Substitutions in a minibinder against a phage gp6-like head-tail connector protein

The target is the phage gp6-like head-tail connector protein from Bacillota.

Target sequence: MNDEEILEKVKIGLAVDGDYTDDTLKIKTMAVKQYMLNAGVSQSALETDLGIATLTIGVNDIWSLESGEIKFSFAFDMCLMPQLKAISI

Starting binder sequence: SAEMDRRVAGLRRGDPALDELTERELDEVFATALVRMSQSGSSSEAIQKVVRNFFRIKRRIRRRKARQ

Co-folded model of the target and the binder:
Amino acid sequence: MNDEEILEKVKIGLAVDGDYTDDTLKIKTMAVKQYMLNAGVSQSALETDLGIATLTIGVNDIWSLESGEIKFSFAFDMCLMPQLKAISI
Amino acid sequence: SAEMDRRVAGLRRGDPALDELTERELDEVFATALVRMSQSGSSSEAIQKVVRNFFRIKRRIRRRKARQ
Repeated sequence: MNDEEILEKVKIGLAVDGDYTDDTLKIKTMAVKQYMLNAGVSQSALETDLGIATLTIGVNDIWSLESGEIKFSFAFDMCLMPQLKAISI
Repeated sequence: SAEMDRRVAGLRRGDPALDELTERELDEVFATALVRMSQSGSSSEAIQKVVRNFFRIKRRIRRRKARQ
């Protein structure tokens, strides 16, 4: 699954809100994807439905943050990322 | 638990009673639902519905909190 396919799936998950722009969404999606990979989530785990949903939550979590502030939700950091890391080994 | 089971089912159908949860409680229900649905082989469509319901409920909780 390439980055464009991942972005399209994230767009579908976020469509309920309707306020996202494509350029900003692409930047934030790639940033969260890289964060997940650096934290130990494999590419294959990221491409699962669980991985895509987690990525989508992460993008939503950082969407409205002020400059210089990084804060992921409890669902992302404490619940979902551990599960994805576990299946990435 | 029976309470978590009820909340997971409510999240899947978009139950407005979940608007009474804290954001942390909703996050826990959501993560539990996703993990269970992934393990049981739920369709991508069912998972996307849970994601949509989660965002709608979380937005309503945040709006309620902002008015307080």

Every structure and every effect on binding described here is computed rather than measured.

1. The binder's Arg24Phe variant is predicted to bind less tightly than its parent, the starting design. Arg24, in helix 3, lies against target Phe74, whereas the variant cannot be placed on the target with confidence. Pairing two aromatic rings can be favorable, but the long, flexible arginine may fit against this ring more easily than a rigid phenylalanine does.

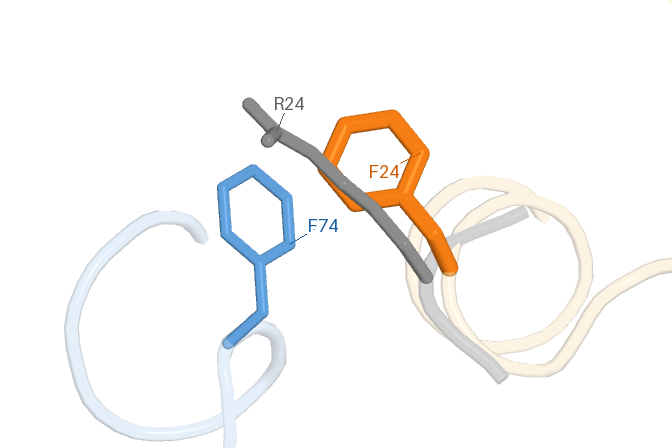
Arg24Phe beside target Phe74, with the old side chain in gray, the new one in orange and the target residue in blue. Each close-up shows one of several predicted models, with close polar atoms joined by dashes; the description keeps to bonds found in a majority of the models.

2. Phe54Trp brings a predicted loss for complex formation. In the parent, Phe54 reaches from helix 4 to target Ile57, a nonpolar pairing. With tryptophan, no reliable binding arrangement emerges. The side chain is still aromatic, so the size or shape of its double ring is the likely difficulty.

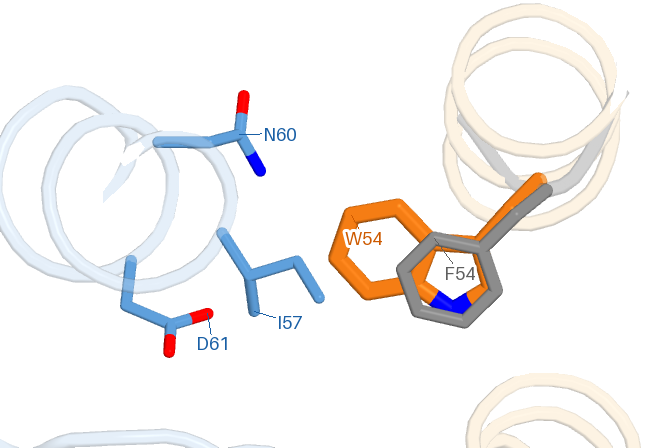
Phe54Trp with target Ile57, Asn60 and Asp61.

3. With Leu34Glu, the binder is expected to bind far less tightly. Leu34 in helix 3 rests against target Leu50 and Leu80, and the glutamate variant has no well-defined position on the target. A carboxylate set between leucines would give up water without gaining a polar partner, which probably accounts for the large penalty.

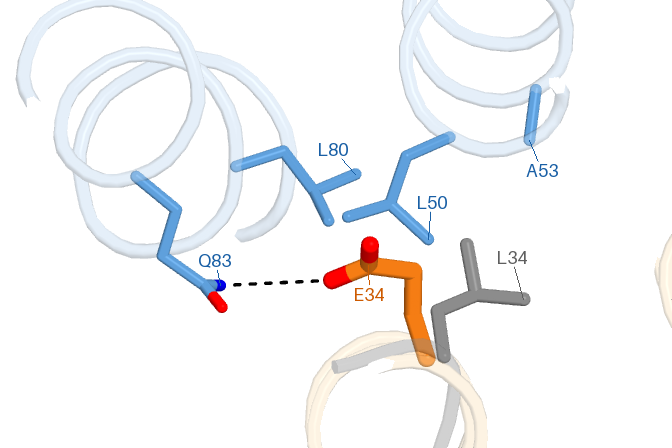
Leu34Glu among target Leu50, Ala53, Leu80 and Gln83.

4. After Ala31Leu, the modelled binder holds the target much more loosely than the parent does. The methyl group of Ala31, in helix 3, fits against target Cys79 and Leu80; with leucine, the geometry of the complex becomes uncertain. A nonpolar surface does not always reward a larger nonpolar residue, and here there may be room for little more than alanine.

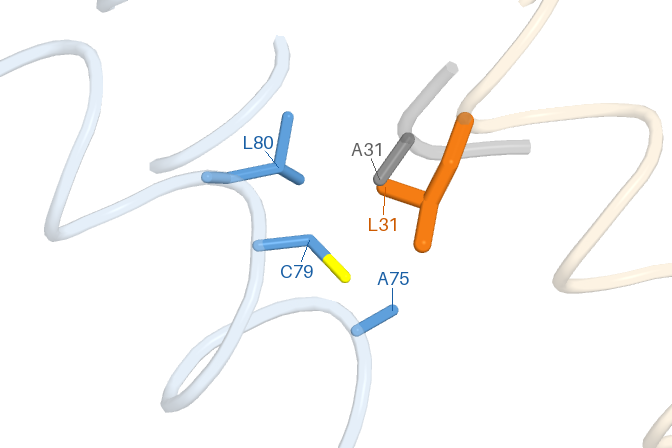
Ala31Leu near target Ala75, Cys79 and Leu80.

5. The computed verdict on Arg24Asp is that it destabilizes binding. The parent's arginine leans on target Phe74, but the aspartate variant yields no trustworthy complex. Aspartate is short and negatively charged, a poor partner for an aromatic face. Since phenylalanine also falls short, arginine's reach, its positive charge or both seem to matter.

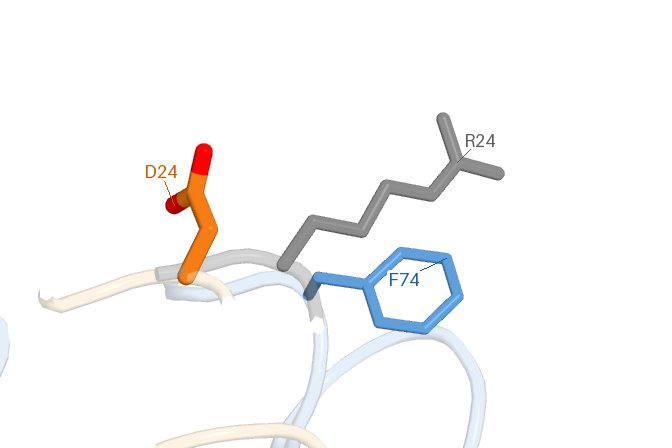
Arg24Asp next to target Phe74.

6. Phe55Trp reads as a large loss for predicted binding. Phe55 in helix 4 nestles among target Leu14, Thr56, Ile57 and Asn60, while the tryptophan variant finds no convincing fit. A ring with neighbors on several sides has little freedom to shift, so enlarging it plausibly crowds the site.

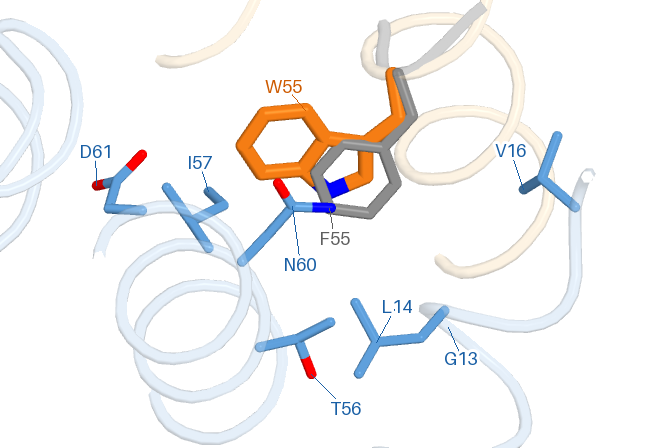
Phe55Trp with target residues including Leu14, Thr56, Ile57 and Asn60.

7. The complex with the Asp27Trp variant is predicted to be weaker than the parent's. Asp27 in helix 3 sits against target Phe74 and Ala75 and hydrogen-bonds to their backbone. How the variant would sit is unresolved. Tryptophan cannot accept hydrogen bonds as a carboxylate does, and its extra surface apparently fails to compensate.

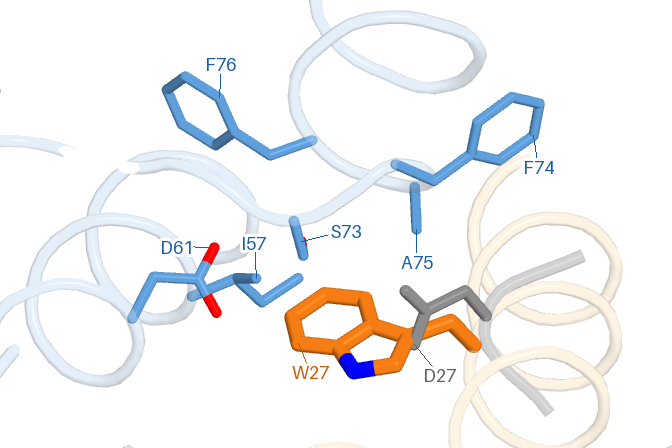
Asp27Trp with target residues including Ser73, Phe74, Ala75 and Phe76.

8. For Gln48Leu, the computed consequence is a large loss of binding. Gln48 in helix 4 only grazes target Ile12, and leucine might seem a better match for that nonpolar neighbor, yet the variant has no dependable placement. The parent's faint contact does not explain an effect this large.

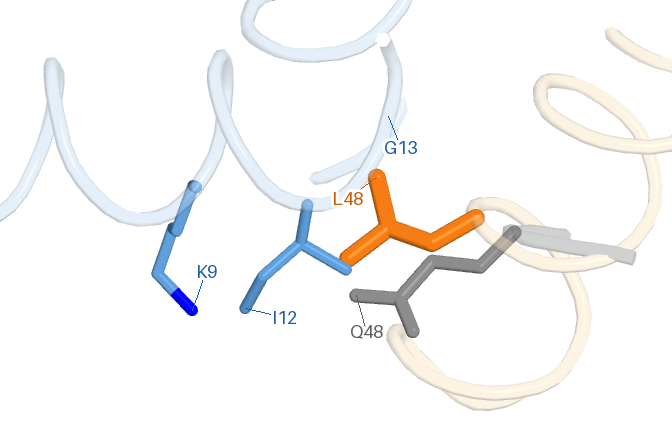
Gln48Leu near target Lys9, Ile12 and Gly13.

9. With Asp27Pro, binding is expected to be much weaker. Proline removes the carboxylate that bonds to the backbone of target Phe74 and Ala75, and no clear binding mode remains. It also lacks an amide hydrogen and may distort the binder's helix 3, which could be why it costs more than tryptophan does.

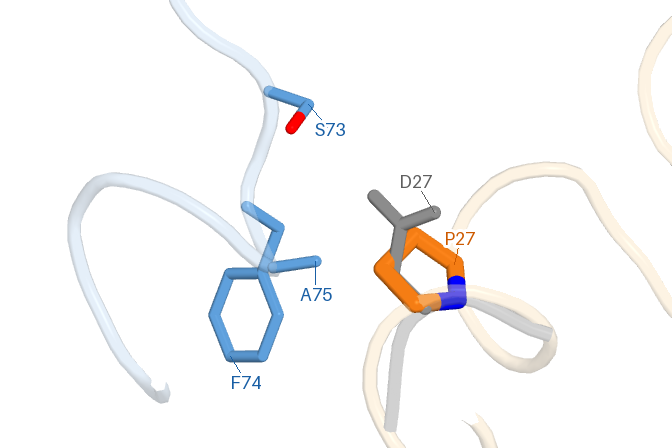
The Asp27Pro variant laid onto the parent's pose, with target Ser73, Phe74 and Ala75.

10. After Phe54Tyr, the binder is predicted to grip the target far more tightly, and this variant becomes the parent. Tyrosine lies against target Ile57 just as phenylalanine does. Unlike tryptophan, it keeps the single ring, and its hydroxyl may suit the partly polar surroundings. No new hydrogen bond is evident, however, so the contacts leave the size of the gain unexplained.

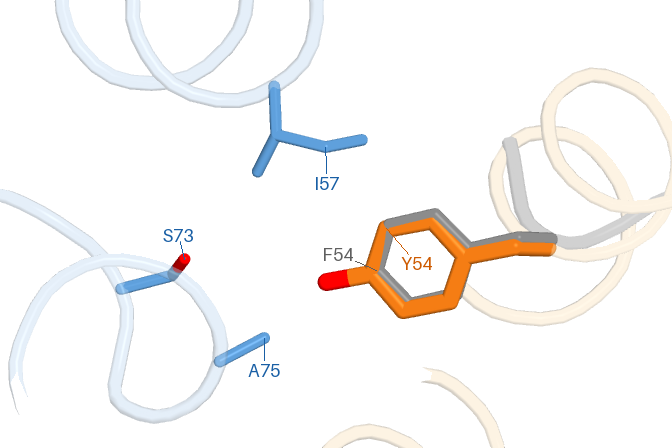
Phe54Tyr with target Ile57, Ser73 and Ala75.

11. Ser44Asn, made on the Tyr54 parent, is computed to be strongly destabilizing for binding. Ser44 in helix 4 hydrogen-bonds to target Asp49, and so does the asparagine, so the contacts alone do not account for the loss. Perhaps the longer side chain makes that bond only with a less favorable geometry.

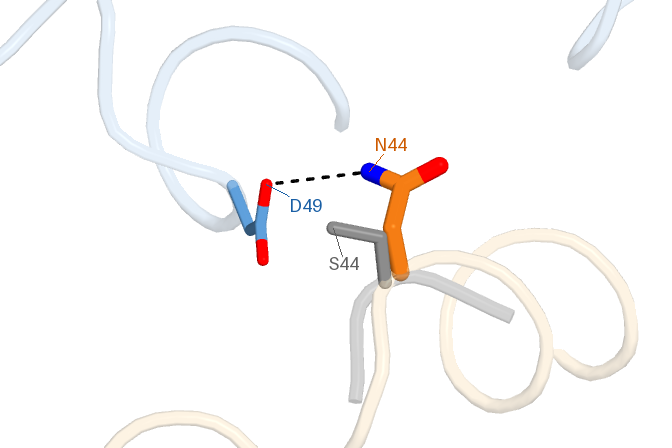
Ser44Asn beside target Asp49.

12. Val35Ile amounts to a gain in predicted binding and is carried forward with Tyr54. Val35 in helix 3 touches target Gln83; isoleucine keeps that contact and also reaches target Leu80. Nearby, binder Ser38 now settles against target Leu50. The extra carbon probably fills space over this nonpolar patch while preserving valine's branched shape.

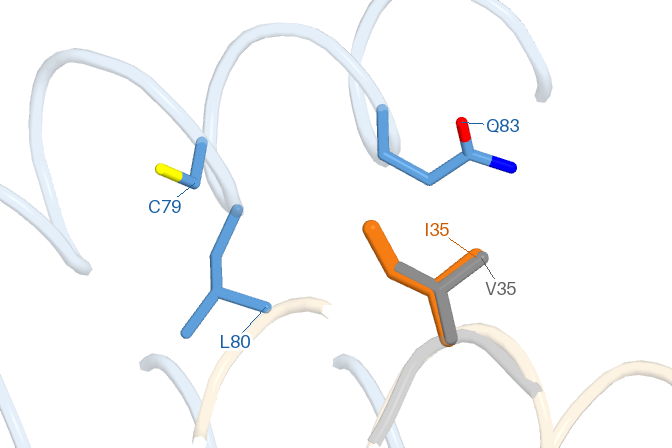
Val35Ile with target Cys79, Leu80 and Gln83.

13. The Lys58Ser variant is modelled as binding far less tightly than the parent. Lys58 in helix 4 merely brushes target Ser73, and serine makes no lasting contact with the target. Losing so light a touch hardly explains the result. The positive charge may be what counts, since the target is acidic overall and attraction between charges needs no direct contact.

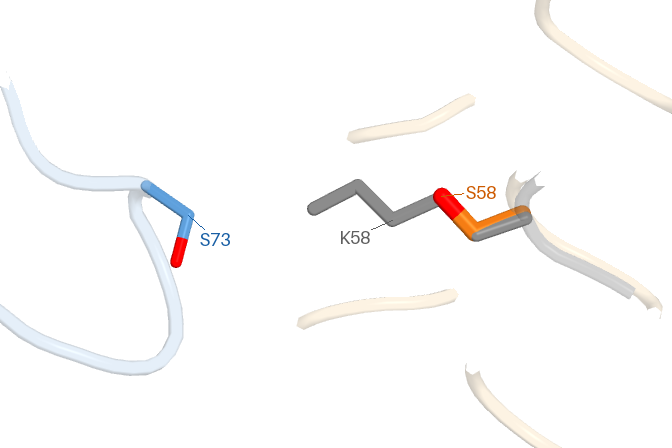
Lys58Ser near target Ser73.

14. Phe30Val gives a predicted gain for complex formation and joins Ile35 and Tyr54 in the parent. Phe30 in helix 3 presses on target Ile57, whereas valine only skims target Ala75. Elsewhere, binder Leu34 trades target Leu50 for Ala53, binder Arg52 meets target Gly13, and binder Lys58 forms a salt bridge with target Asp61. Removing the bulky ring seems to let the binder settle differently, giving up a local contact for a better overall fit.

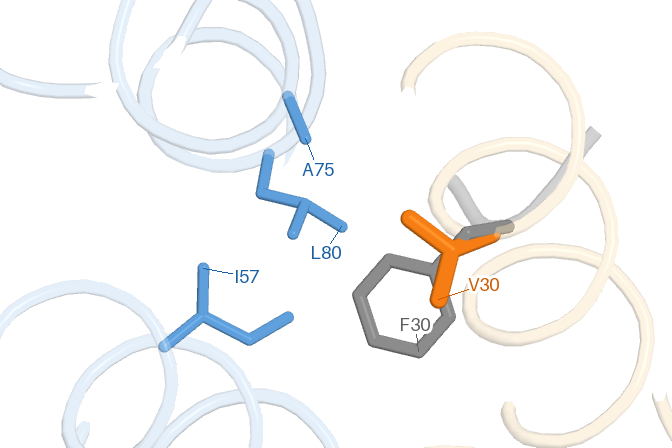
Phe30Val with target Ile57, Ala75 and Leu80.

15. With Ile35Leu, the binder is expected to bind about as tightly as before, and the parent keeps isoleucine. Both side chains contact target Leu80 and Gln83, and leucine adds target Leu50. The two are equal in size and similarly nonpolar, which suggests that volume matters more at this position than where the chain branches.

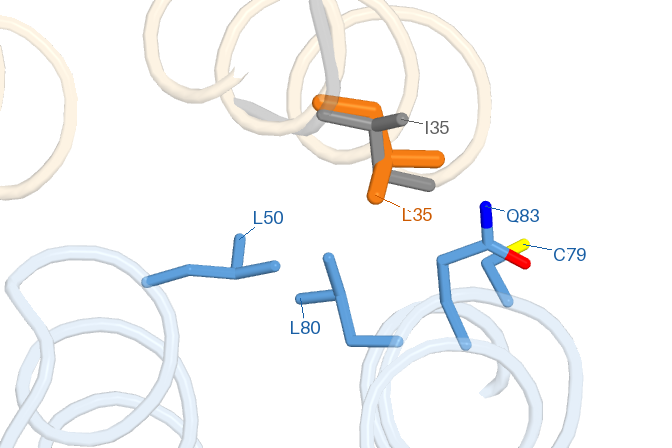
Ile35Leu among target Leu50, Cys79, Leu80 and Gln83.

16. After Gln39Met, the binder's predicted hold on the target is about the same, so glutamine stays. Gln39 in helix 3 has only a glancing contact with target Gln83, and methionine finds no consistent partner. The position appears to lie at the rim of the interface, where a more hydrophobic side chain has little to cover.

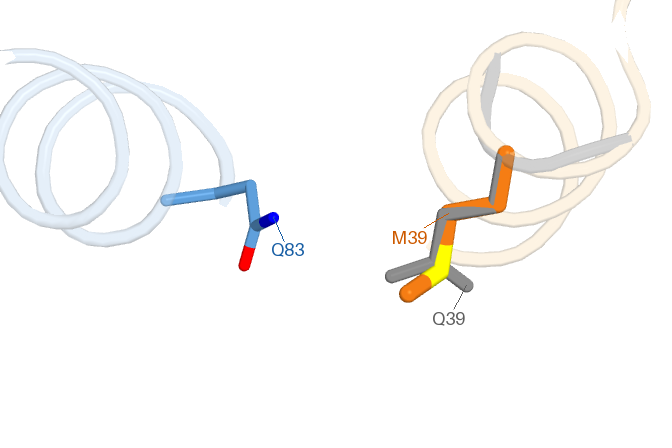
Gln39Met next to target Gln83.

17. Ile47Tyr is computed to be neutral for binding and is not kept. Ile47 in helix 4 lies alongside target Asp49; tyrosine does too, and extends to target Leu50. There is evidently space for a ring, but the added contact may be too exposed to solvent to contribute much.

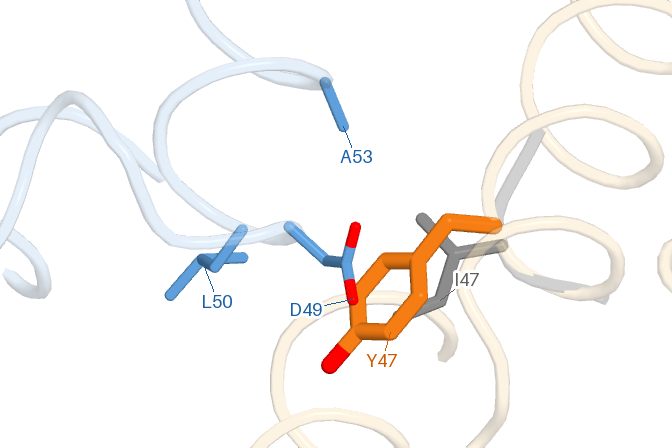
Ile47Tyr with target Asp49, Leu50 and Ala53.

18. Tyr54Trp comes out as a loss for predicted binding, and tyrosine remains. Tryptophan still meets target Ile57, and binder Arg52 gains a hydrogen bond to the backbone of target Ile12, but the salt bridge from binder Lys58 to target Asp61 disappears. The larger ring may nudge helix 4 out of its preferred position, consistent with tryptophan also faring worse than phenylalanine here.

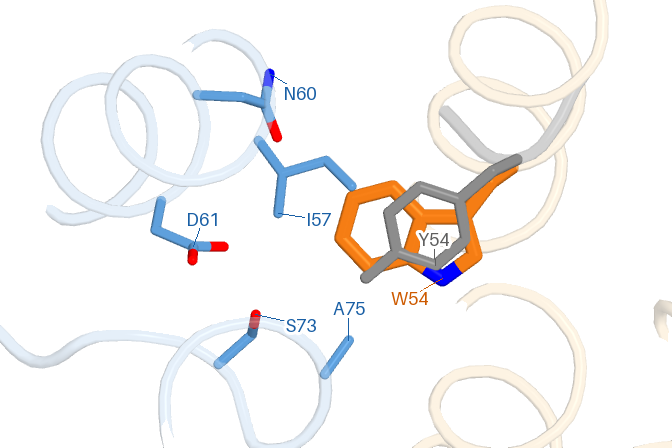
Tyr54Trp with target Ile57, Asn60, Asp61, Ser73 and Ala75.

19. The complex with the Ser38Trp variant is predicted to be about as tight as the parent's, and serine is retained. Ser38 in helix 3 touches target Leu50. Tryptophan spreads across target Thr48, Leu50 and Ile87, and binder Ile35 also picks up target Leu50. The wider footprint brings no clear benefit, possibly because the cost of holding a bulky side chain in place offsets it.

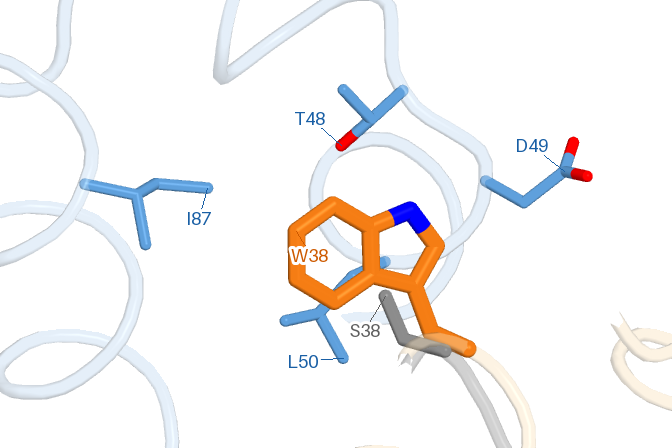
Ser38Trp with target Thr48, Asp49, Leu50 and Ile87.

The best design of the series carries Phe30Val, Val35Ile and Phe54Tyr. It is predicted to bind far more tightly than the starting design, and its interface is modelled with confidence.

Final binder sequence: SAEMDRRVAGLRRGDPALDELTERELDEVVATALIRMSQSGSSSEAIQKVVRNYFRIKRRIRRRKARQ

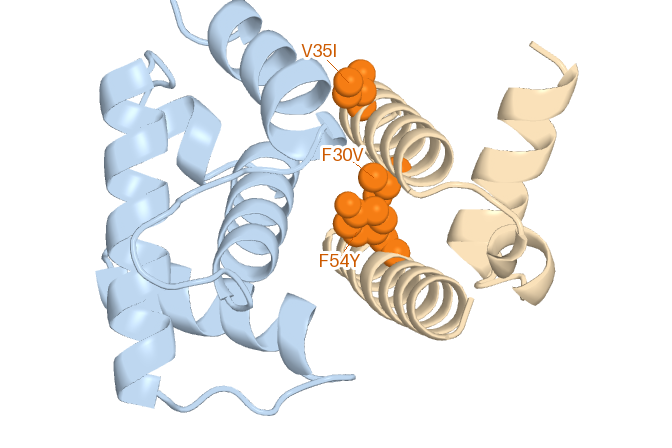
The whole final complex, with the target in pale blue, the binder in pale orange and the side chains that differ from the start as orange spheres.

The predictions favor a binder that lays closely sized side chains from helices 3 and 4 over the target's nonpolar surface. On helix 3, that means a small Ala31 against target Cys79 and Leu80, a hydrophobic Leu34 against target Ala53 and Leu80, and isoleucine or leucine at position 35 against target Leu80 and Gln83. At binder position 30, valine is preferred to phenylalanine even though it touches the target less. On helix 4, single aromatic rings do best among the residues tried: Tyr54 on target Ile57, and Phe55 among target Leu14, Thr56, Ile57 and Asn60.

Around this core, the predictions favor keeping particular polar residues. Binder Asp27 bonds to the backbone of target Phe74 and Ala75, binder Arg24 rests on target Phe74, the binder's short Ser44 bonds to target Asp49, and binder Lys58 pairs with target Asp61. Binder Gln48, which lies against target Ile12 in the final complex, is also worth keeping, though the reason is unclear.

The changes to avoid, by these predictions, are tryptophan at binder position 54 or 55, extra bulk at 31, a negative charge at 34, and replacement of those polar residues, including proline at 27. The substitutions tried at 38, 39 and 47 are tolerated but offer no expected gain, so a good fit appears to count for more on this target than added contact.